Scientist: The target is a CENP-V/GFA domain-containing protein from Pseudomonadota.

Target sequence: MSAVEGGCLCGAVRYRVSGTPISSSLCHCRSCRLASGAPVVAWFVVLNEQFALLGGELRAFRSSESVVREFCARCGSQISYQHDDAPDRIELTTVTLDHPEVFPPTREIWFSHKLSWVVPSPTIAHHAGESQET

Starting minibinder sequence: GSLRELSEGFSAAEIRILRILATQQKKMMRILSRSSKYKGMSPEEIRSEARRRAVRSVLGFMTPEERKILVRILKRLGITEVEEVIDAVASQ

Co-folded model of the target and the binder:
């Protein structure tokens, strides 16, 4: 019945998430790579009402016309991604959960942008761009 | 009154919950203001609905002890319209 928790590297940012995620993905897009310095970023998606900041300060960066990314104001850990066209949803970095295995990725997205030396998961779906195309 | 004006005299645990509630209410107000579904709502209606959603949200991730603290805070603040939401969540 308890919610799951996570936070940033320095411990200043703490958050809590109730319930289960809508989706969970590994993203290969260039924007995620540049924002994180990592070859791929794991995200899980929840409704905004499932997420609460318990402490600390997030700084926001508008990385495109429609996208805001938030990170710890003290240490820079990437925490969230929000798209203006889906204001009721928020994406959170899976690796910042205290127990990141609770929400394993079920798909890889923006697979067409994957770096050649990154080995993909053989057991989950690979989507060239965003998921759920017709 | 504003949450700022009413926080005097609360414990550290109560202040933490009040901050979370205020943050959630601000988020819900932003969501409601941007949604075409709720375009016809007055500012007062938006604030009231945002508060209801914020309380539901906070109750969803609180421990039983934290929920008791939240209920005491809401009663002290005279926020009675959310009691039905609290009862519904508590019955789950």
């Amino acid at each position: 019945m308890s919610a799951v928790e996570g936070g940033c590297l320095c411990g200043a940012v703490r958050y809590r998430v109730s319930g289960t995620p809508i989706s969970s993905s590994l993203c290969h897009c260039r924007s995620c790579r540049l924002a994180s310095g990592a070859p791929v970023v794991a995200w899980f998606v929840v409704l905004n009402e499932q997420f609460a900041l318990l402490g600390g300060e997030l700084r926001a960066f508008r990385s495109s016309e429609s996208v805001v990314r938030e990170f710890c104001a003290r240490c820079g850990s990437q925490i969230s991604y929000q798209h203006d066209d889906a204001p009721d949803r928020i994406e959170l970095t899976t690796v910042t959960l205290d127990h990141p295995e609770v929400f394993p990725p079920t798909r890889e997205i923006w697979f067409s942008h994957k770096l050649s030396w990154v080995v993909p998961s053989p057991t989950i779906a690979h989507h060239a761009g965003e998921s759920q195309e017709t | 009154g504003s949450l700022r004006e009413l926080s005097e005299g609360f414990s550290a645990a109560e202040i933490r919950i009040l901050r979370i509630l205020a943050t959630q209410q601000k988020k819900m107000m932003r969501i409601l203001s941007r949604s075409s579904k709720y375009k016809g709502m007055s500012p007062e209606e938006i604030r009231s609905e945002a508060r209801r959603r914020a309380v539901r949200s906070v109750l969803g991730f609180m421990t039983p002890e934290e929920r008791k603290i939240l209920v005491r805070i809401l009663k002290r603040l005279g926020i009675t319209e959310v009691e039905e939401v609290i009862d519904a969540v508590a019955s789950q």

All structures and binding outcomes discussed here are computed predictions, not measurements.

The first design is Q24N. Binder Q24, in helix 2, hydrogen-bonds to the backbone of target F51 and rests against A52. What is the expected outcome relative to the starting sequence?

Colleague: Binding is likely impaired, and the variant has no reliable placement on the target. Asparagine is one carbon shorter, so it may not reach that backbone in this arrangement.

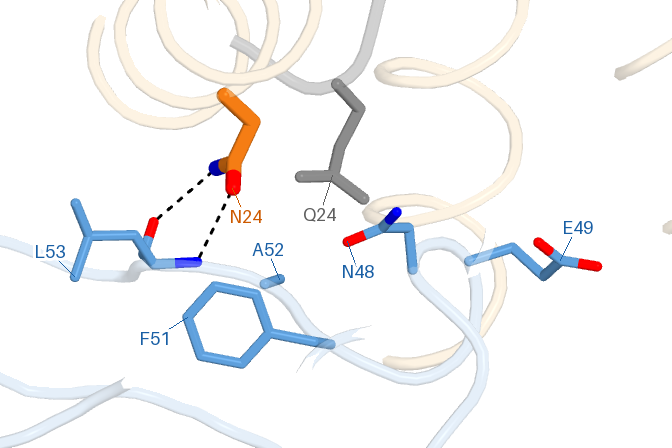
Q24N near target F51, A52 and L53, with the old side chain gray, the new one orange and target residues blue. Here and below, any dashes link polar atoms that lie close in one sampled model; the text goes by what most predictions agree on, which may be fewer bonds.

Scientist: Next, Q24R comes with M28Q, also in helix 2, where M28 touches target E49. Does this design retain, exceed or fall short of the parent sequence's binding?

Colleague: It is predicted to fall short, with its contacts unresolved. Arginine may fit poorly where a neutral amide meets the target backbone, but either mutation could be responsible.

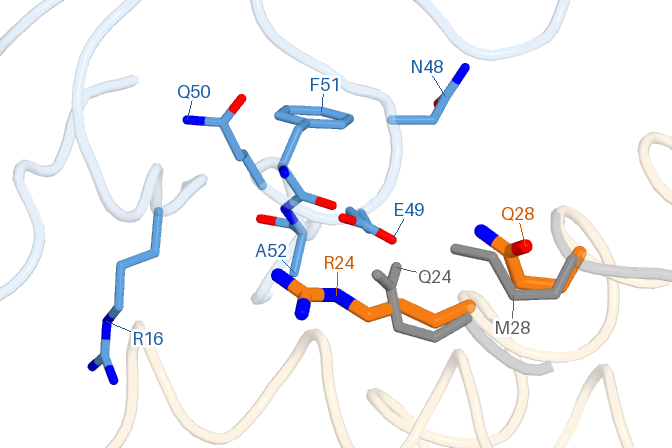
Q24R and M28Q laid onto the parent's pose, near target E49, F51 and A52.

Scientist: Binder F61, in helix 3, lies against target R16, S18 and A52, and its backbone hydrogen-bonds to that arginine. Is F61Y a stronger binder than the parent?

Colleague: No, it is modelled as weaker, and no dependable pose emerges. The added hydroxyl may crowd this patch or be buried without a partner.

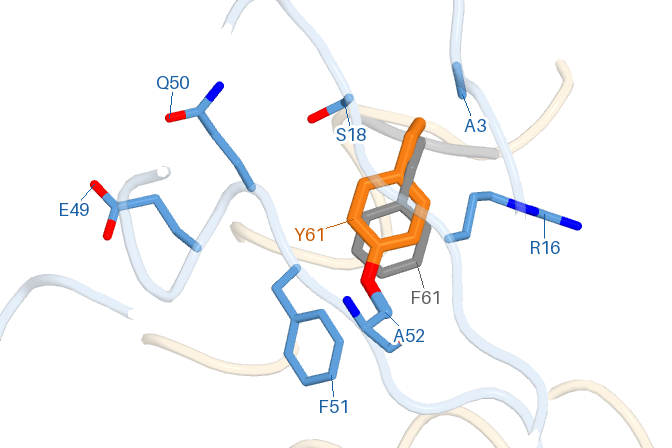
F61Y near target R16, S18 and A52.

Scientist: Binder R34, in helix 2, forms a salt bridge with target D84. Does R34H together with F61Y cost us anything?

Colleague: Yes, predicted binding drops, and the placement is uncertain. A shorter, mostly neutral histidine would probably give up the bridge, but F61Y is already unfavorable alone, so histidine's share is unknown.

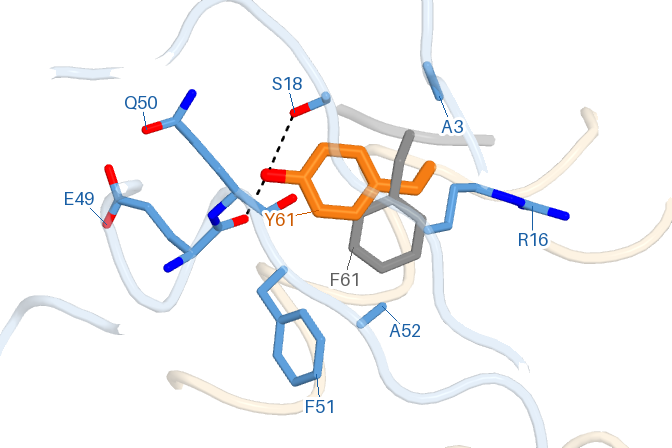
F61Y in the double mutant, near target R16, S18 and A52.

Scientist: Binder S57, in helix 3, touches target E49 and hydrogen-bonds to its backbone. Is S57Y expected to enhance or reduce affinity?

Colleague: It is expected to reduce it. The new contacts can't be trusted, but a large ring probably lacks room where serine approaches the target so closely.

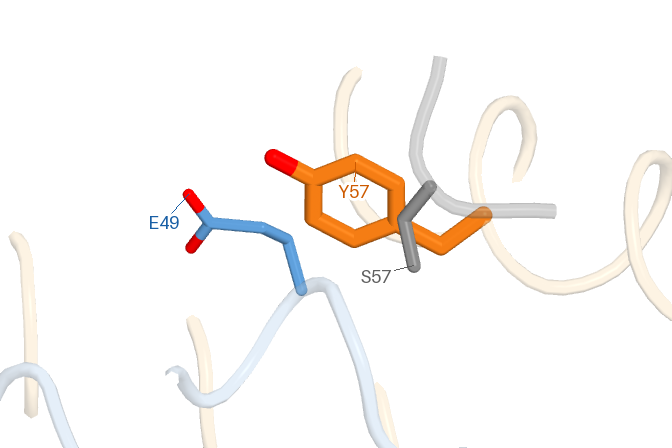
S57Y beside target E49.

Scientist: Binder E66, in helix 4, makes a salt bridge with target R16. What outcome is expected for E66R?

Colleague: Likely impaired relative to the parent sequence, with no clear binding geometry. Reversing the charge presumably turns attraction into repulsion.

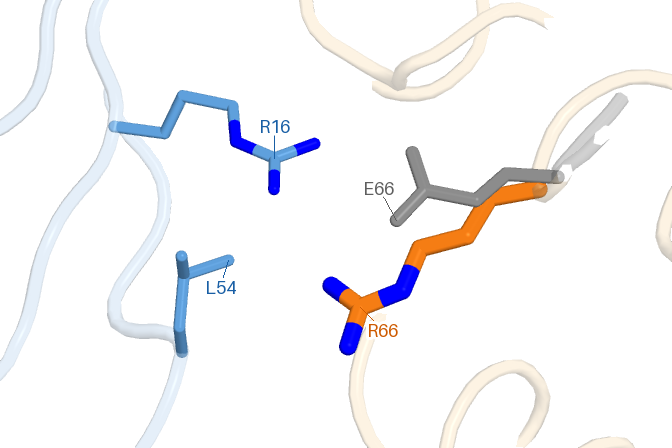
E66R laid onto the parent's pose, near target R16 and L54.

Scientist: E66N puts a neutral amide in place of that same glutamate. Does it match, exceed or fall short of the parent?

Colleague: It falls short in the prediction, again without a reliable pose. Asparagine brings no repelling charge, which suggests that glutamate's negative charge or reach is itself useful.

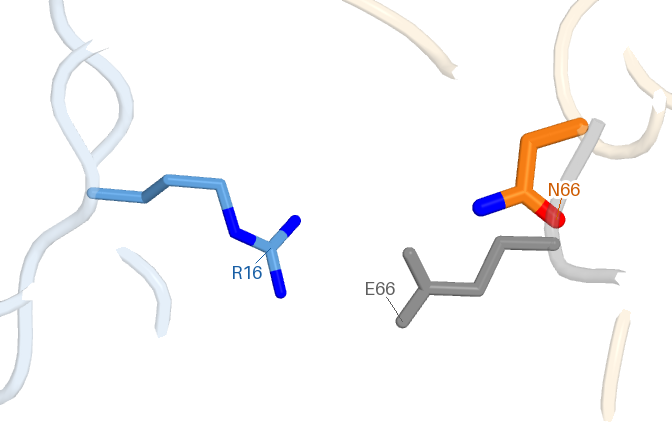
E66N beside target R16.

Scientist: Now S36P with F61V. Binder S36 is a loop residue without a steady target contact, while F61 sits on target R16, S18 and A52. Is this a stronger binder?

Colleague: Yes, it is predicted to be far stronger, and it becomes the parent sequence. V61 keeps the backbone hydrogen bond to target R16 and nestles against R16, V17 and A52, while P36 only grazes target D84 and D85.

The binder also shifts. Its T23 meets target L53, and its K27 leaves target N48 and gives up hydrogen bonds to the N48 and F51 backbones. That lysine instead lies against target F51 and forms a salt bridge with E70. The smaller valine may let the helices settle differently, and proline may stiffen the loop, but this design cannot separate their effects.

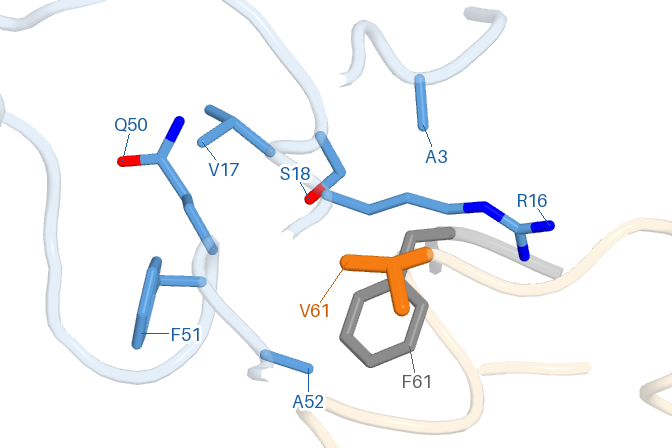
F61V near target R16, V17, S18 and A52.

Scientist: In this parent, binder E66 still pairs with target R16. Does E66K cost us anything?

Colleague: Yes, a great deal of predicted binding is lost, and no trustworthy complex forms. As with arginine and asparagine here, the likely problem is the missing salt bridge, with lysine also setting one positive charge against another.

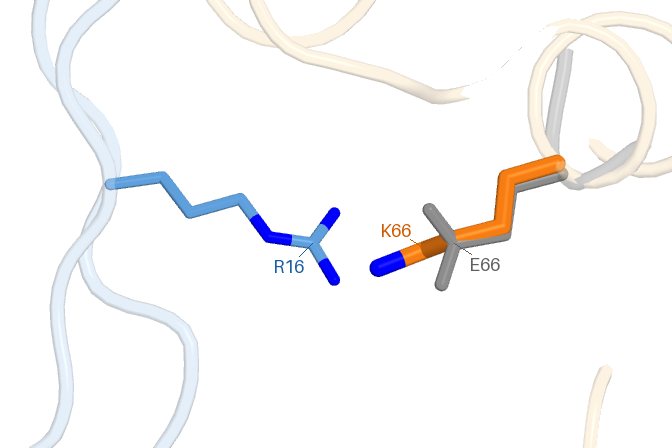
E66K laid onto the parent's pose, beside target R16.

Scientist: Binder Y38, in the loop, rests on target P87 and hydrogen-bonds to D88. Should Y38Q enhance or reduce affinity?

Colleague: It is expected to be reducing. Q38 makes no lasting contact. Binder I31 also loses target Q82, binder K37 loses target P87, and binder S35 loses its hydrogen bond to the target D84 backbone. Aromatic rings stack well on proline, so this ring may steady the whole loop.

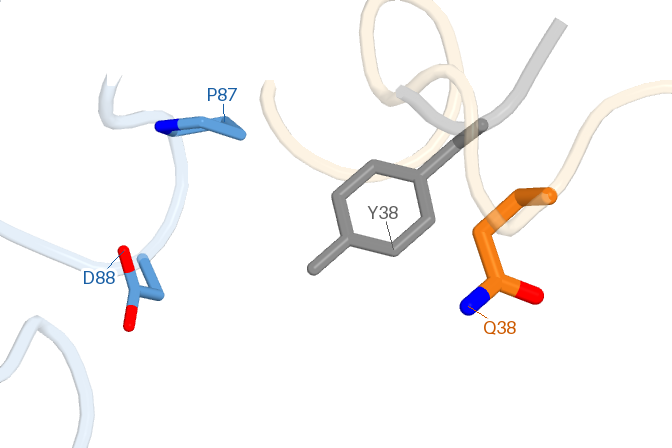
Y38Q near target P87 and D88.

Scientist: Binder E44, in helix 3, has no consistent contact with the target. What is the expected outcome of E44A?

Colleague: Likely comparable to the parent sequence, which we keep. A44 doesn't engage the target either, which probably explains the tolerance. A salt bridge appears between binder R34 and target D84 without an evident benefit.

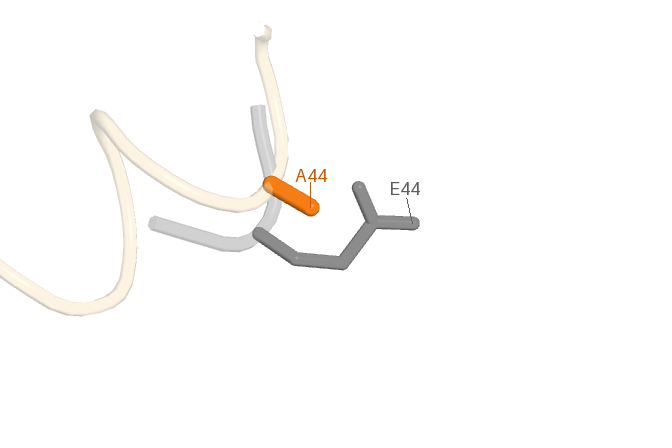
E44A, with no target residue close enough to be drawn.

Scientist: Take Y38R with S57Y. Binder Y38 contacts target P87 and D88, and binder S57 touches target E49. Does the pair retain, exceed or fall short of the parent's binding?

Colleague: It is predicted to fall far short, with no settled pose to inspect. Losing the ring at 38 and adding bulk at 57 may both hurt, though their shares are unclear.

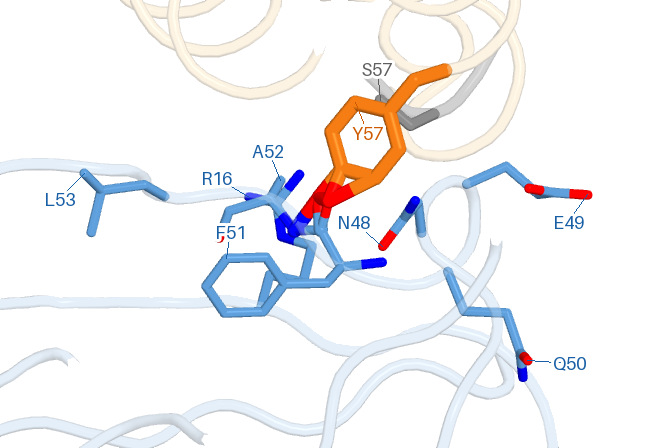
S57Y in the double mutant, near target E49, Q50 and F51.

Scientist: Y38F keeps the ring that meets target P87 and removes the hydroxyl that bonds to D88. Is it a stronger binder?

Colleague: No, it is modelled as about equivalent, so the parent stays. F38 still rests on target P87. The hydrogen bond to D88 goes, as does binder S35's bond to target D84, while binder R34 gains a salt bridge with D84. Set beside Y38Q, this suggests the ring matters more than the hydroxyl.

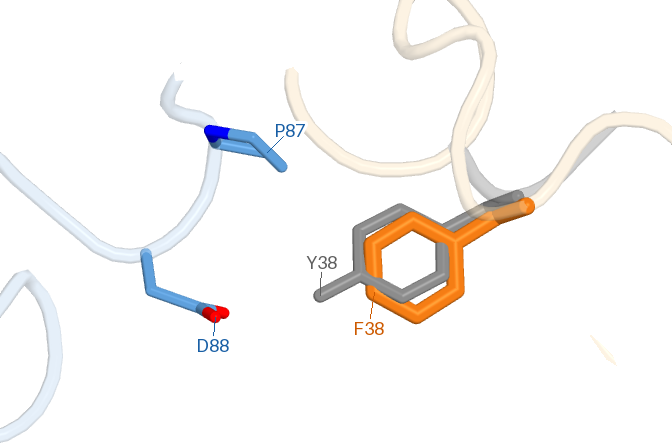
Y38F near target P87 and D88.

Scientist: Binder P36 lightly brushes target D84 and D85. Does P36A cost us anything?

Colleague: No, predicted binding holds, though we keep proline. A36 has no stable target contact, and at target D84 the hydrogen bond from binder S35 again gives way to a salt bridge from binder R34. Proline seems dispensable, which points to F61V as the likelier source of their joint gain.

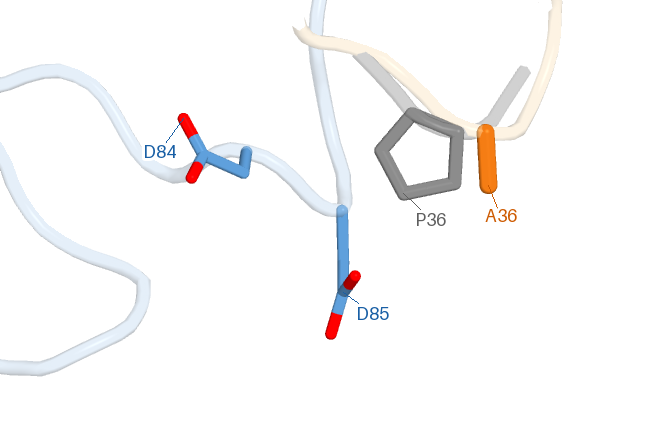
P36A near target D84 and D85.

Scientist: Binder Q24 still bonds to the backbone of target F51 and touches A52. Is Q24Y expected to enhance or reduce affinity?

Colleague: It is expected to reduce it sharply. The variant can't be placed with confidence, but as with arginine, a bulky side chain may not fit so near the target strand.

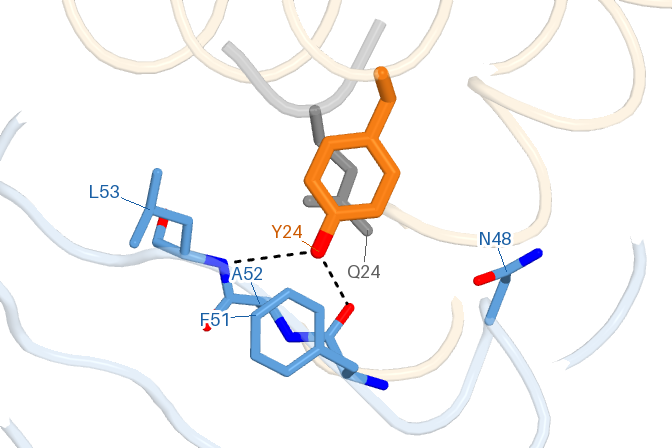
Q24Y near target F51, A52 and L53.

Scientist: Consider Q24N on the current parent, replacing the same glutamine at target F51 and A52. What is the expected outcome?

Colleague: Binding is likely improved, and this becomes the parent sequence. N24 lies against target A52 and L53 and hydrogen-bonds to the L53 backbone. Binder S57 now bonds to the backbone of target F51, and binder R34 touches target V68 and forms a salt bridge with D84. Binder R53 loses contact with target E49.

The same mutation is unfavorable in the starting sequence. The shift that accompanies S36P and F61V plausibly brings a new backbone partner within reach of the shorter amide, so a rejected mutation can deserve another look once the pose changes.

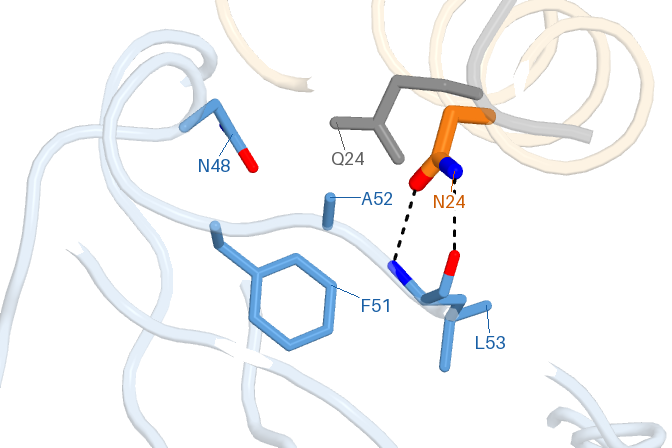
Q24N near target N48, F51, A52 and L53.

Scientist: Binder K27, in helix 2, lies against target F51 and pairs with E70. Does K27W retain, exceed or fall short of the parent's binding?

Colleague: It is predicted to retain it, and lysine stays. W27 contacts target N48, F51, L53 and I90 and hydrogen-bonds to E70. The broader hydrophobic contact may make up for the lost salt bridge.

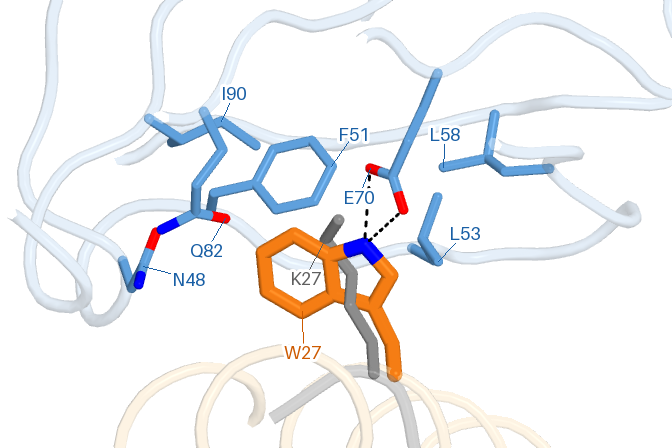
K27W near target N48, F51, L53, E70 and I90.

Scientist: Which design is best overall?

Colleague: The one carrying Q24N, S36P and F61V. It is predicted to bind far better than the start, with a confidently modelled interface.

Final sequence: GSLRELSEGFSAAEIRILRILATNQKKMMRILSRSPKYKGMSPEEIRSEARRRAVRSVLGVMTPEERKILVRILKRLGITEVEEVIDAVASQ

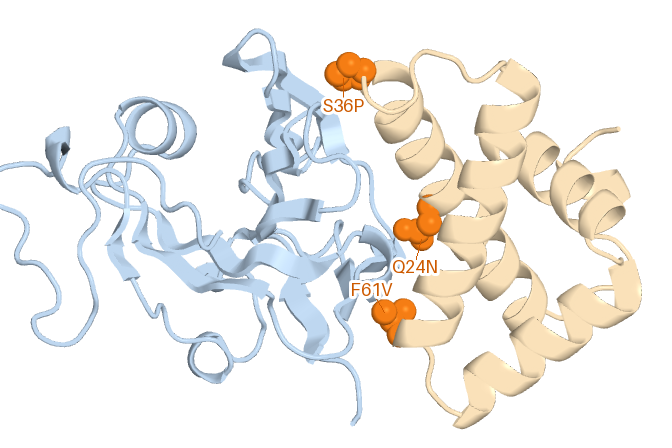
The final complex, with the target pale blue, the binder pale orange and the side chains that differ from the start as orange spheres.

Scientist: What does this target want from a binder?

Colleague: The predictions favor close contact along the target strand from F51 to L54. Binder I20 and T23 cover target L54 and L53, while small polar side chains, binder N24 and S57, hydrogen-bond to the strand's backbone. Asparagine is preferred at 24 only in the shifted pose. They also favor glutamate at binder position 66, facing target R16, and apparently a compact hydrophobic residue such as valine at 61.

Elsewhere, the modelled interface sets positive side chains against the target's acids: binder K27 and R30 at target E70, binder R34 at target D84, binder K37 and R53 at target D88, and binder R56 at target E49. Most of these pairs are not tested individually, and tryptophan does about as well at 27. Binder position 38 favors an aromatic ring on target P87, either tyrosine or phenylalanine, while binder positions 36 and 44 tolerate alanine.

The predictions argue against bulky residues at binder positions 24 and 57, tyrosine at 61, removing the ring at 38, and neutralizing or reversing the charge at 66.